# Nanobody variants against the [NiFe]-hydrogenase assembly chaperone HybE

Target, HybE from Betaproteobacteria: MNQRLRVPAFRPPLPPPAAAIADDPSQRLEAMYRRIWAAGMCDLPFVNPALAVEALGFRRWQGDWVGALITPWFLNLFILPGGGTLWSELPSGERCKVAFPVGTLEFIADHDAAADAEREIPAYRYCPLFAPVGQFATQDAARGAALAALEVLLAPPPAGESSAGAEAVPALPATPGEGATPLAGGAIGAASVAEAAGERGGPEPRPDSSRRAFFRRVAGR

Starting nanobody (numbered sequentially): EVQLVESGGGLVQPGGSLRLSCAASGFTFSTYPMGWFRQAPGQEREFVAAITDDGSYTDYSDSAEGRFTISRDNAKNTVYLQMNSLKPEDTGVYFCARLNIASANRDRYVWGQGTQVTVSS

Folding the sequences together gives this model.
Amino acid sequence: MNQRLRVPAFRPPLPPPAAAIADDPSQRLEAMYRRIWAAGMCDLPFVNPALAVEALGFRRWQGDWVGALITPWFLNLFILPGGGTLWSELPSGERCKVAFPVGTLEFIADHDAAADAEREIPAYRYCPLFAPVGQFATQDAARGAALAALEVLLAPPPAGESSAGAEAVPALPATPGEGATPLAGGAIGAASVAEAAGERGGPEPRPDSSRRAFFRRVAGR
Amino acid sequence: EVQLVESGGGLVQPGGSLRLSCAASGFTFSTYPMGWFRQAPGQEREFVAAITDDGSYTDYSDSAEGRFTISRDNAKNTVYLQMNSLKPEDTGVYFCARLNIASANRDRYVWGQGTQVTVSS
């Protein structure tokens, strides 16, 4: 066997087409993740009880929805179906690259078969920004990081220059250790890059790496 | 294909020690947090210990704290669980897991086959 063939027969079939969400999806996404939290997420490692489920900054982007979600165990960007051109049907686990003004980010398709189609969000794309989230001592700090990441991601390209390439290109290919320039806003670019790259340069020393250990101890484990 | 293979389990007397190993293959080991869980017969699988991708942070259940130590060697694609001061209630099958803490869906964890730990009497 040339290199242990994978078992590709496990690729799930395409899900049914996702219904477009006409209105701000924030409350549905929050309801879903509050249900998930209540169903036993306290048994997961690296939970930060200083944080609560909160959806932030959802807005239309190319006809679909882009926003962020804070939970006690991650802070992610989300793409949700709105009837636009950003969304395409993909099986769970499939990765897709999505172009934004600052560059291309990779999103992961996922579905929750237990989700209520009217009150929750059965199909979504997510891109991890921070997982785990022990570095955030407060909900306000997590909010700031989420909103700054969205501002960086969706900032219009410089008008007339259209070669925002300086900002977009370095954000894509280079590792953050190479002095990638943070974009304006809350200095979130560095944090966004750090979370995606558990590989690039190894442990990104967060300013409060001891805070994750302390936070766990305070929460009673 | 992602594979996690546990070893090092066995029969030990109360107060004894065991060191579990989990050899990982089929993925970029150094980019994933890893964990150990255990399951006694007729019970649900329970968390024991976890370690971040770079090893900078660890987390333990209350029953494991102070007695067990999780560690990893990214050069060998292996995660370990040193278990000291073992008690009969530590008896069970111990599973290595590749965690996915960026997702709510525990179906995204990858599990090993498990290794039996028995603390006699």

All structures and binding outcomes here come from computed models of the complex, not from measurements.

1. What do G26D, L99F and A102L do to the starting nanobody?

Result: It becomes less likely to bind, by the model. Originally, binder Ala102 rests against target Pro128 and hydrogen-bonds through its backbone to target Asn76, while binder Leu99 grazes target Pro45. Larger side chains may crowd these spots, but the variant cannot be placed reliably, and no single edit can be blamed.

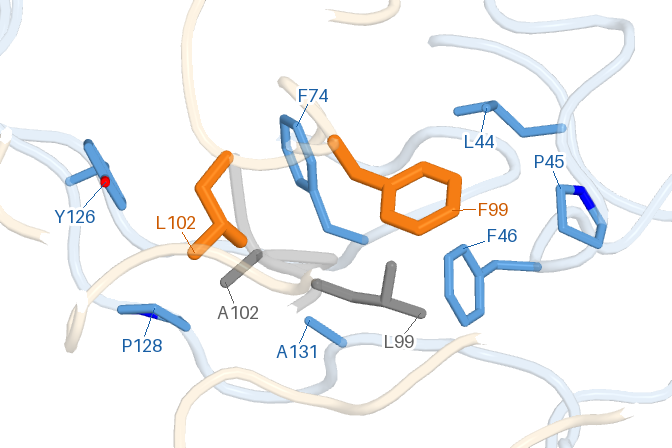
A102L and L99F near target Pro45 and Pro128, with old side chains gray, new ones orange and target residues blue. In every panel, a dashed line is a polar contact in that particular model; the text follows the consensus of the predictions, so the two can differ.

2. How does the start fare with T31S, Y57S and L99F?

Result: The model rates this design less likely to bind and gives it no dependable pose. The replaced residues had at most marginal contacts. L99F is shared with design 1, which makes it a suspect without isolating it.

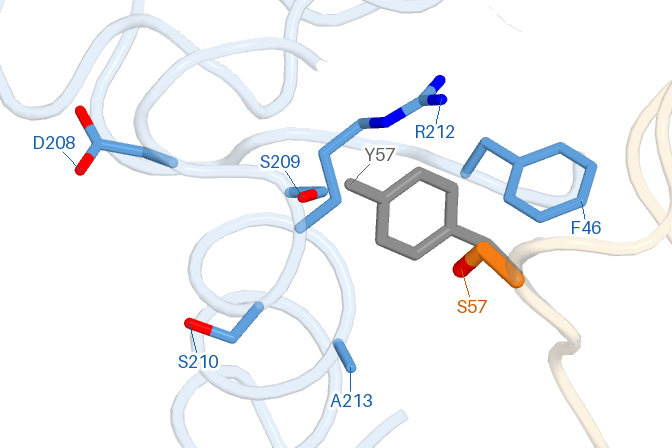
Y57S laid onto the starting pose, near target Phe46 and Arg212.

3. What happens with A104V and Y109N?

Result: Binding is predicted to be less likely. In the start, binder Ala104 nestles against target Tyr33, Ile36 and Trp73, and binder Tyr109 against target Leu44. Branched valine may fit poorly, or asparagine may lose hydrophobic contact, but the new pose is too uncertain to tell.

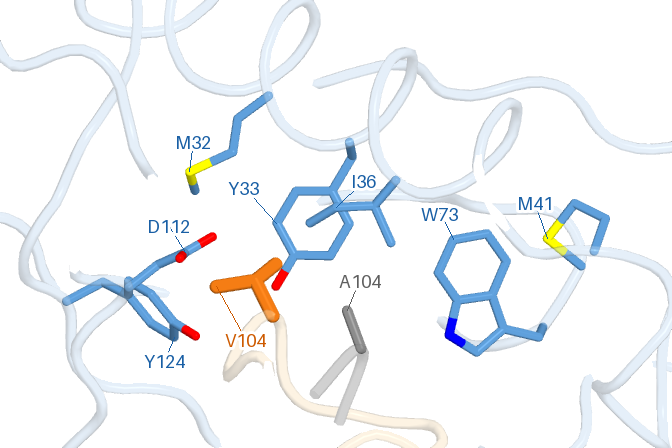
A104V among target Tyr33, Ile36 and Trp73.

4. What comes of D59Y with I101M?

Result: This design is less likely to bind than the start, by the model, and its placement is unresolved. Binder Asp59 had hydrogen-bonded to the backbone of target Phe46, and binder Ile101 had packed against target Phe46, Ala131 and Pro132. Either replacement could disturb the fit around that ring.

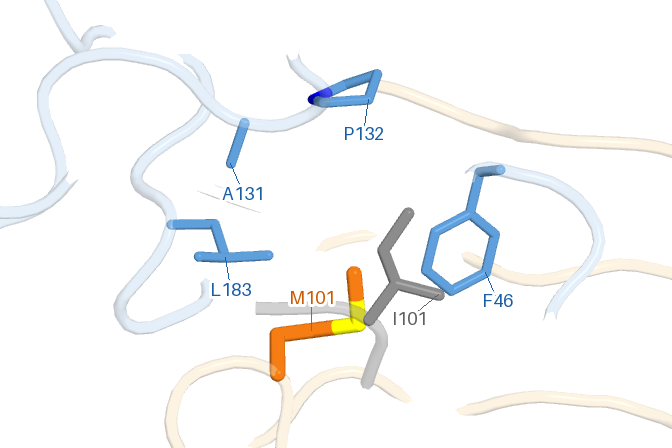
I101M beside target Phe46, Ala131 and Pro132.

5. How do A104G and R108N compare with the start?

Result: The model finds this design more likely to bind, and it becomes the running best. The pose shifts, and binder Gly104 only brushes target Ile36 and Trp73. Binder Asn108 hydrogen-bonds to target Asp110, replacing arginine's salt bridge. Smaller residues may let the binder's CDR3 loop settle more comfortably, though neither edit is tested alone.

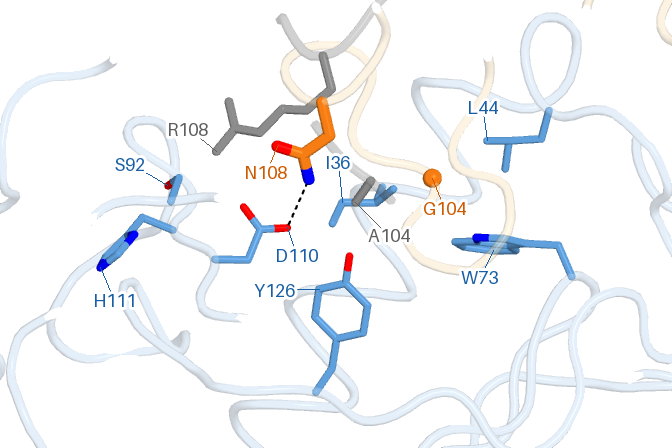
A104G and R108N with target Ile36, Trp73 and Asp110.

6. What if design 5 takes N105Y and Y109E?

Result: It is far less likely to bind, by the model. Binder residue 105 trades a hydrogen bond to the backbone of target His111 for packing against target Leu5, Met41 and Leu44, while binder residue 109 stays peripheral. As the pose moves, binder Ser103 and Asn108 lose their respective hydrogen bonds to target Trp73 and Asp110. The new packing apparently cannot repay those losses.

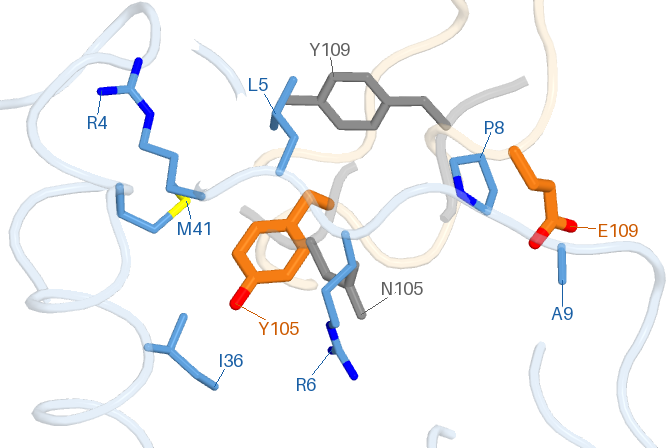
N105Y and Y109E near target Leu5, Pro8 and Met41, with the old binder laid onto the new pose.

7. What does S103Y do alone?

Result: Predicted binding becomes far less likely, with no trustworthy pose. Binder Ser103 had hydrogen-bonded to target Asp110 and, through its own backbone, to target Trp73. Tyrosine also carries a hydroxyl, but its bulky ring probably cannot preserve that geometry.

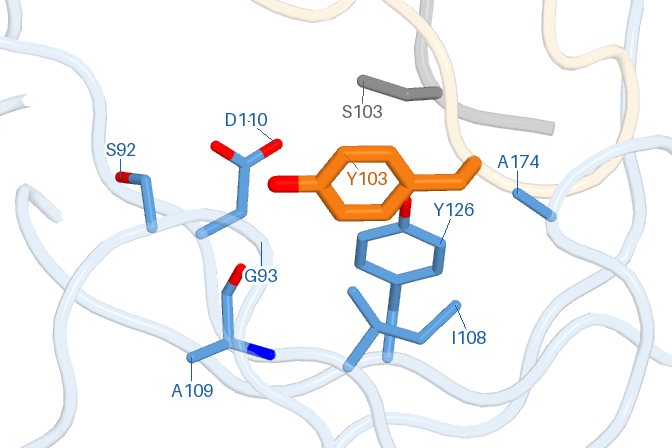
S103Y laid onto the earlier pose, near target Asp110 and Tyr126.

8. Does Y32S change the picture?

Result: The design is about as likely to bind, by the model, so design 5 remains the running best. Binder Tyr32, in CDR1, had no consistent target contact, and serine merely skims target Gly177 in a shifted pose. This position seems to contribute little.

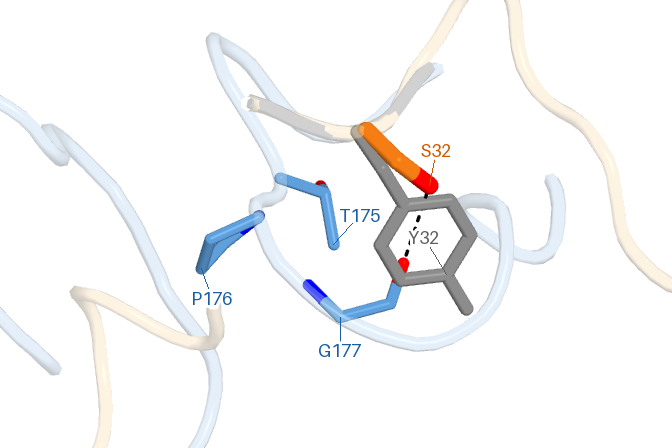
Y32S near target Pro176 and Gly177, with the old binder laid onto the new pose.

9. What follows from T31S, D53Y and I101L?

Result: Together they make binding more likely in the model, giving a new running best. With a shift in pose, binder Leu101 keeps isoleucine's packing against target Phe46 and Ala131 and exchanges target Pro176 for Pro132. Binder Tyr53 gains a glancing contact with target Pro176, and binder residue 31 loses one with target Thr175. Leucine's shape may suit this hydrophobic patch, but the credit belongs to the group.

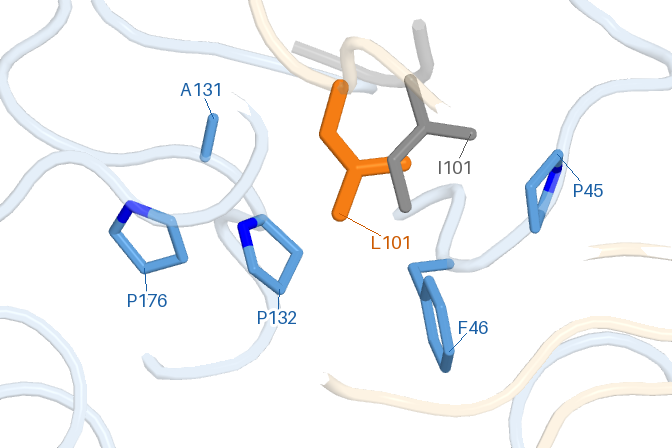
I101L among target Phe46, Ala131, Pro132 and Pro176.

10. How does design 9 respond to L99A?

Result: By the model, it is far less likely to bind and has no well-defined placement. Binder Leu99 had only light contact with target Pro45 and Gly177, which does not explain so large an effect. It may instead support the shape of CDR3.

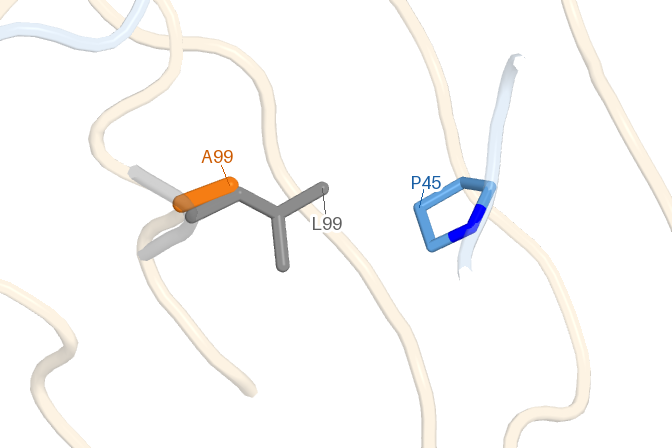
L99A laid onto the earlier pose, beside target Pro45.

11. What does Y57S do by itself?

Result: This design is more likely to bind, by the model, and takes over as the running best. In CDR2, binder Tyr57 had leaned on target Pro207, whereas serine just grazes target Phe46 and Glu199. The pose shifts: binder Phe47 gains a backbone hydrogen bond to target Asp43, and binder Leu101 reaches target Pro45. Binder Asp59 and Arg106 stop packing against target Pro45 and Leu44, respectively. Removing the ring may allow better seating on this target loop.

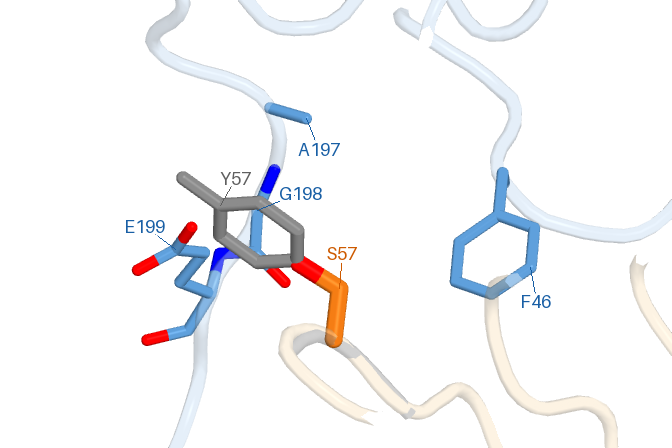
Y57S near target Phe46 and Glu199, with the old binder laid onto the new pose.

12. Where do L101I and D107G take design 11?

Result: The model makes it far less likely to bind. In a shifted pose, binder Ile101 retains target Ala131 and Pro132 but loses Pro45 and Phe46. Binder residue 107 has no stable contact before or after, although glycine could loosen CDR3, so either edit may be responsible.

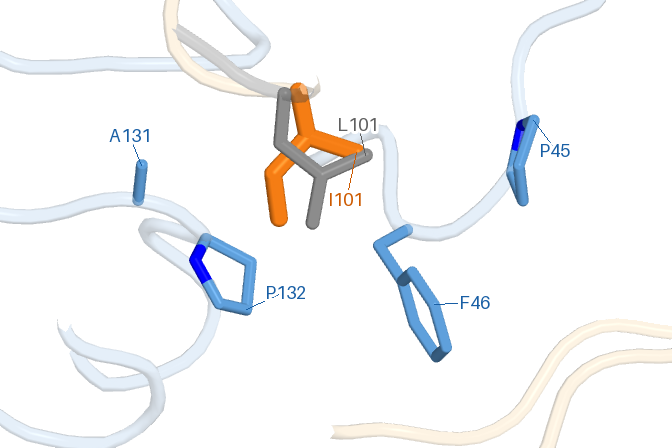
L101I with target Pro45, Phe46, Ala131 and Pro132.

13. What is the effect of D59I with N100E?

Result: Binding is computed to be far less likely. Binder Ile59 packs against target Pro45 and Phe46 but lacks aspartate's hydrogen bond to the Phe46 backbone and salt bridge to target Arg211. Binder Glu100 loses asparagine's hydrogen bond to target Tyr126. The altered pose also breaks the contacts gained in design 11 and brings binder Arg98 near target Arg95, where like charges may repel.

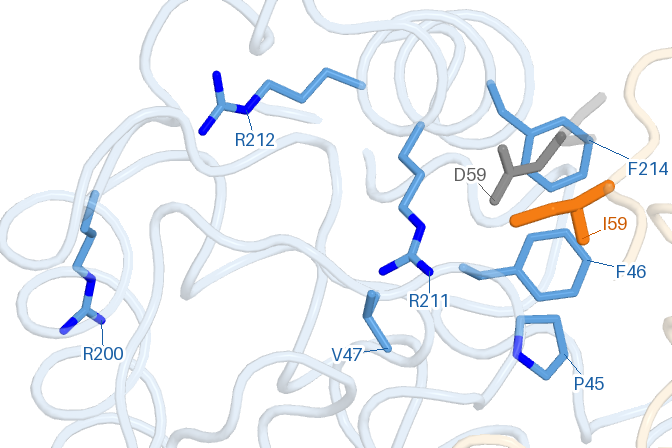
D59I near target Pro45, Phe46 and Arg211.

14. How do T52N, T58V and G104S fare?

Result: They leave the design far less likely to bind, by the model, and in a different pose. Binder Asn52 only brushes target Phe46, where threonine had packed, and binder residue 58 remains marginal. Binder Ser104 presses against target Tyr33 and Ile36, much as alanine once did. Filling that space may displace CDR3, but the edits are not separated.

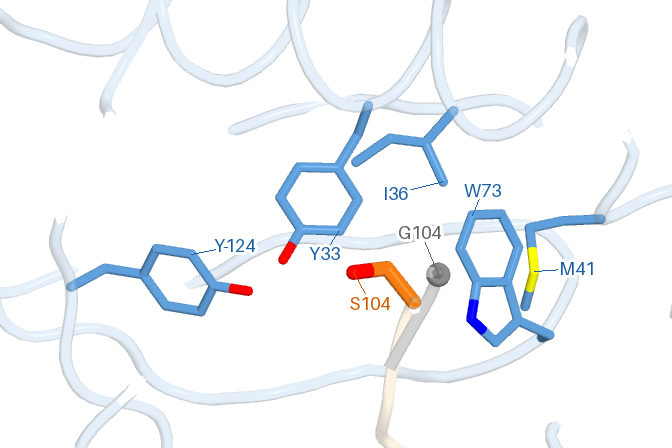
G104S beside target Tyr33, Ile36 and Trp73.

15. What happens with D59E alone?

Result: The model judges binding far less likely. Binder Glu59 keeps the hydrogen bond to the backbone of target Phe46 and packs against target Pro45 and Phe46, but the salt bridge to target Arg211 disappears. The pose shifts, separating binder Phe47 from target Asp43 and binder Leu101 from target Pro45. Since the charge is unchanged, the extra length is the likely cause.

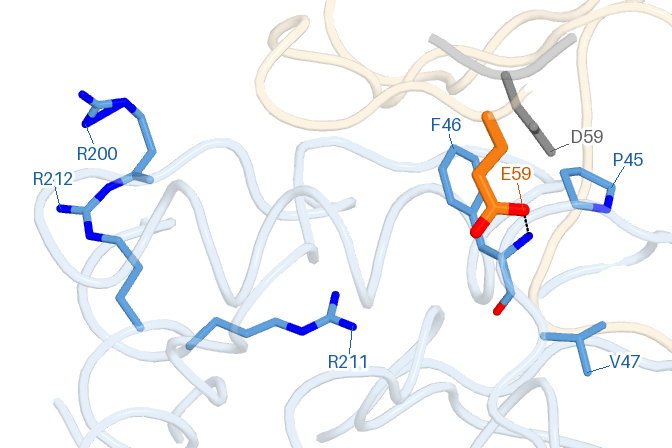
D59E near target Pro45, Phe46 and Arg211.

The best overall is design 11, carrying T31S, D53Y, Y57S, I101L, A104G and R108N. By the model it is far more likely to bind than the start, and its interface is predicted with moderate confidence.

Final nanobody: EVQLVESGGGLVQPGGSLRLSCAASGFTFSSYPMGWFRQAPGQEREFVAAITYDGSSTDYSDSAEGRFTISRDNAKNTVYLQMNSLKPEDTGVYFCARLNLASGNRDNYVWGQGTQVTVSS

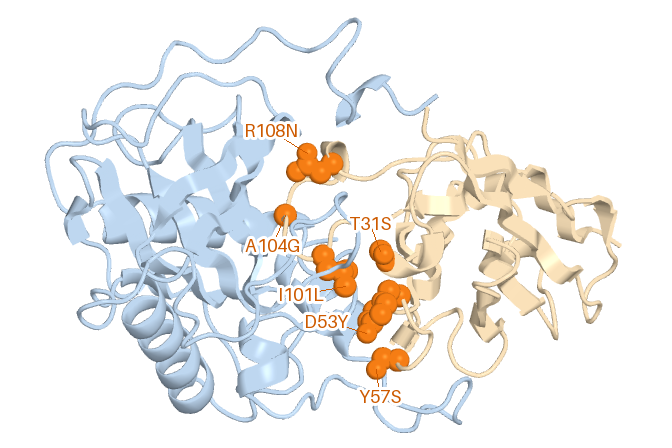
The final complex, with the target pale blue, the binder pale orange and side chains that differ from the start as orange spheres.

The predictions favor a binder that encloses target Pro45 and Phe46, using framework Phe47, small Ala50 and Thr52, and hydrophobic Leu101, which also reaches target Ala131 and Pro132. At binder position 59 they favor short, acidic aspartate, linking the target's Phe46 backbone and Arg211.

In CDR3, they favor compact hydrogen-bonding residues: binder Asn100 and Asn108 meet target Tyr126 and Asp110, while the backbones of binder Ala102 and Ser103 meet target Asn76 and Trp73. In the final binder, serine is preferred to tyrosine at 57, whereas support for Gly104, Leu101 and Asn108 comes only from combined edits.

The clearest binder changes to avoid, by the model, are lengthening Asp59, shrinking Leu99 to alanine and replacing Ser103 with tyrosine. Combined edits also suggest caution about added bulk at 99, 102, 104 and 105.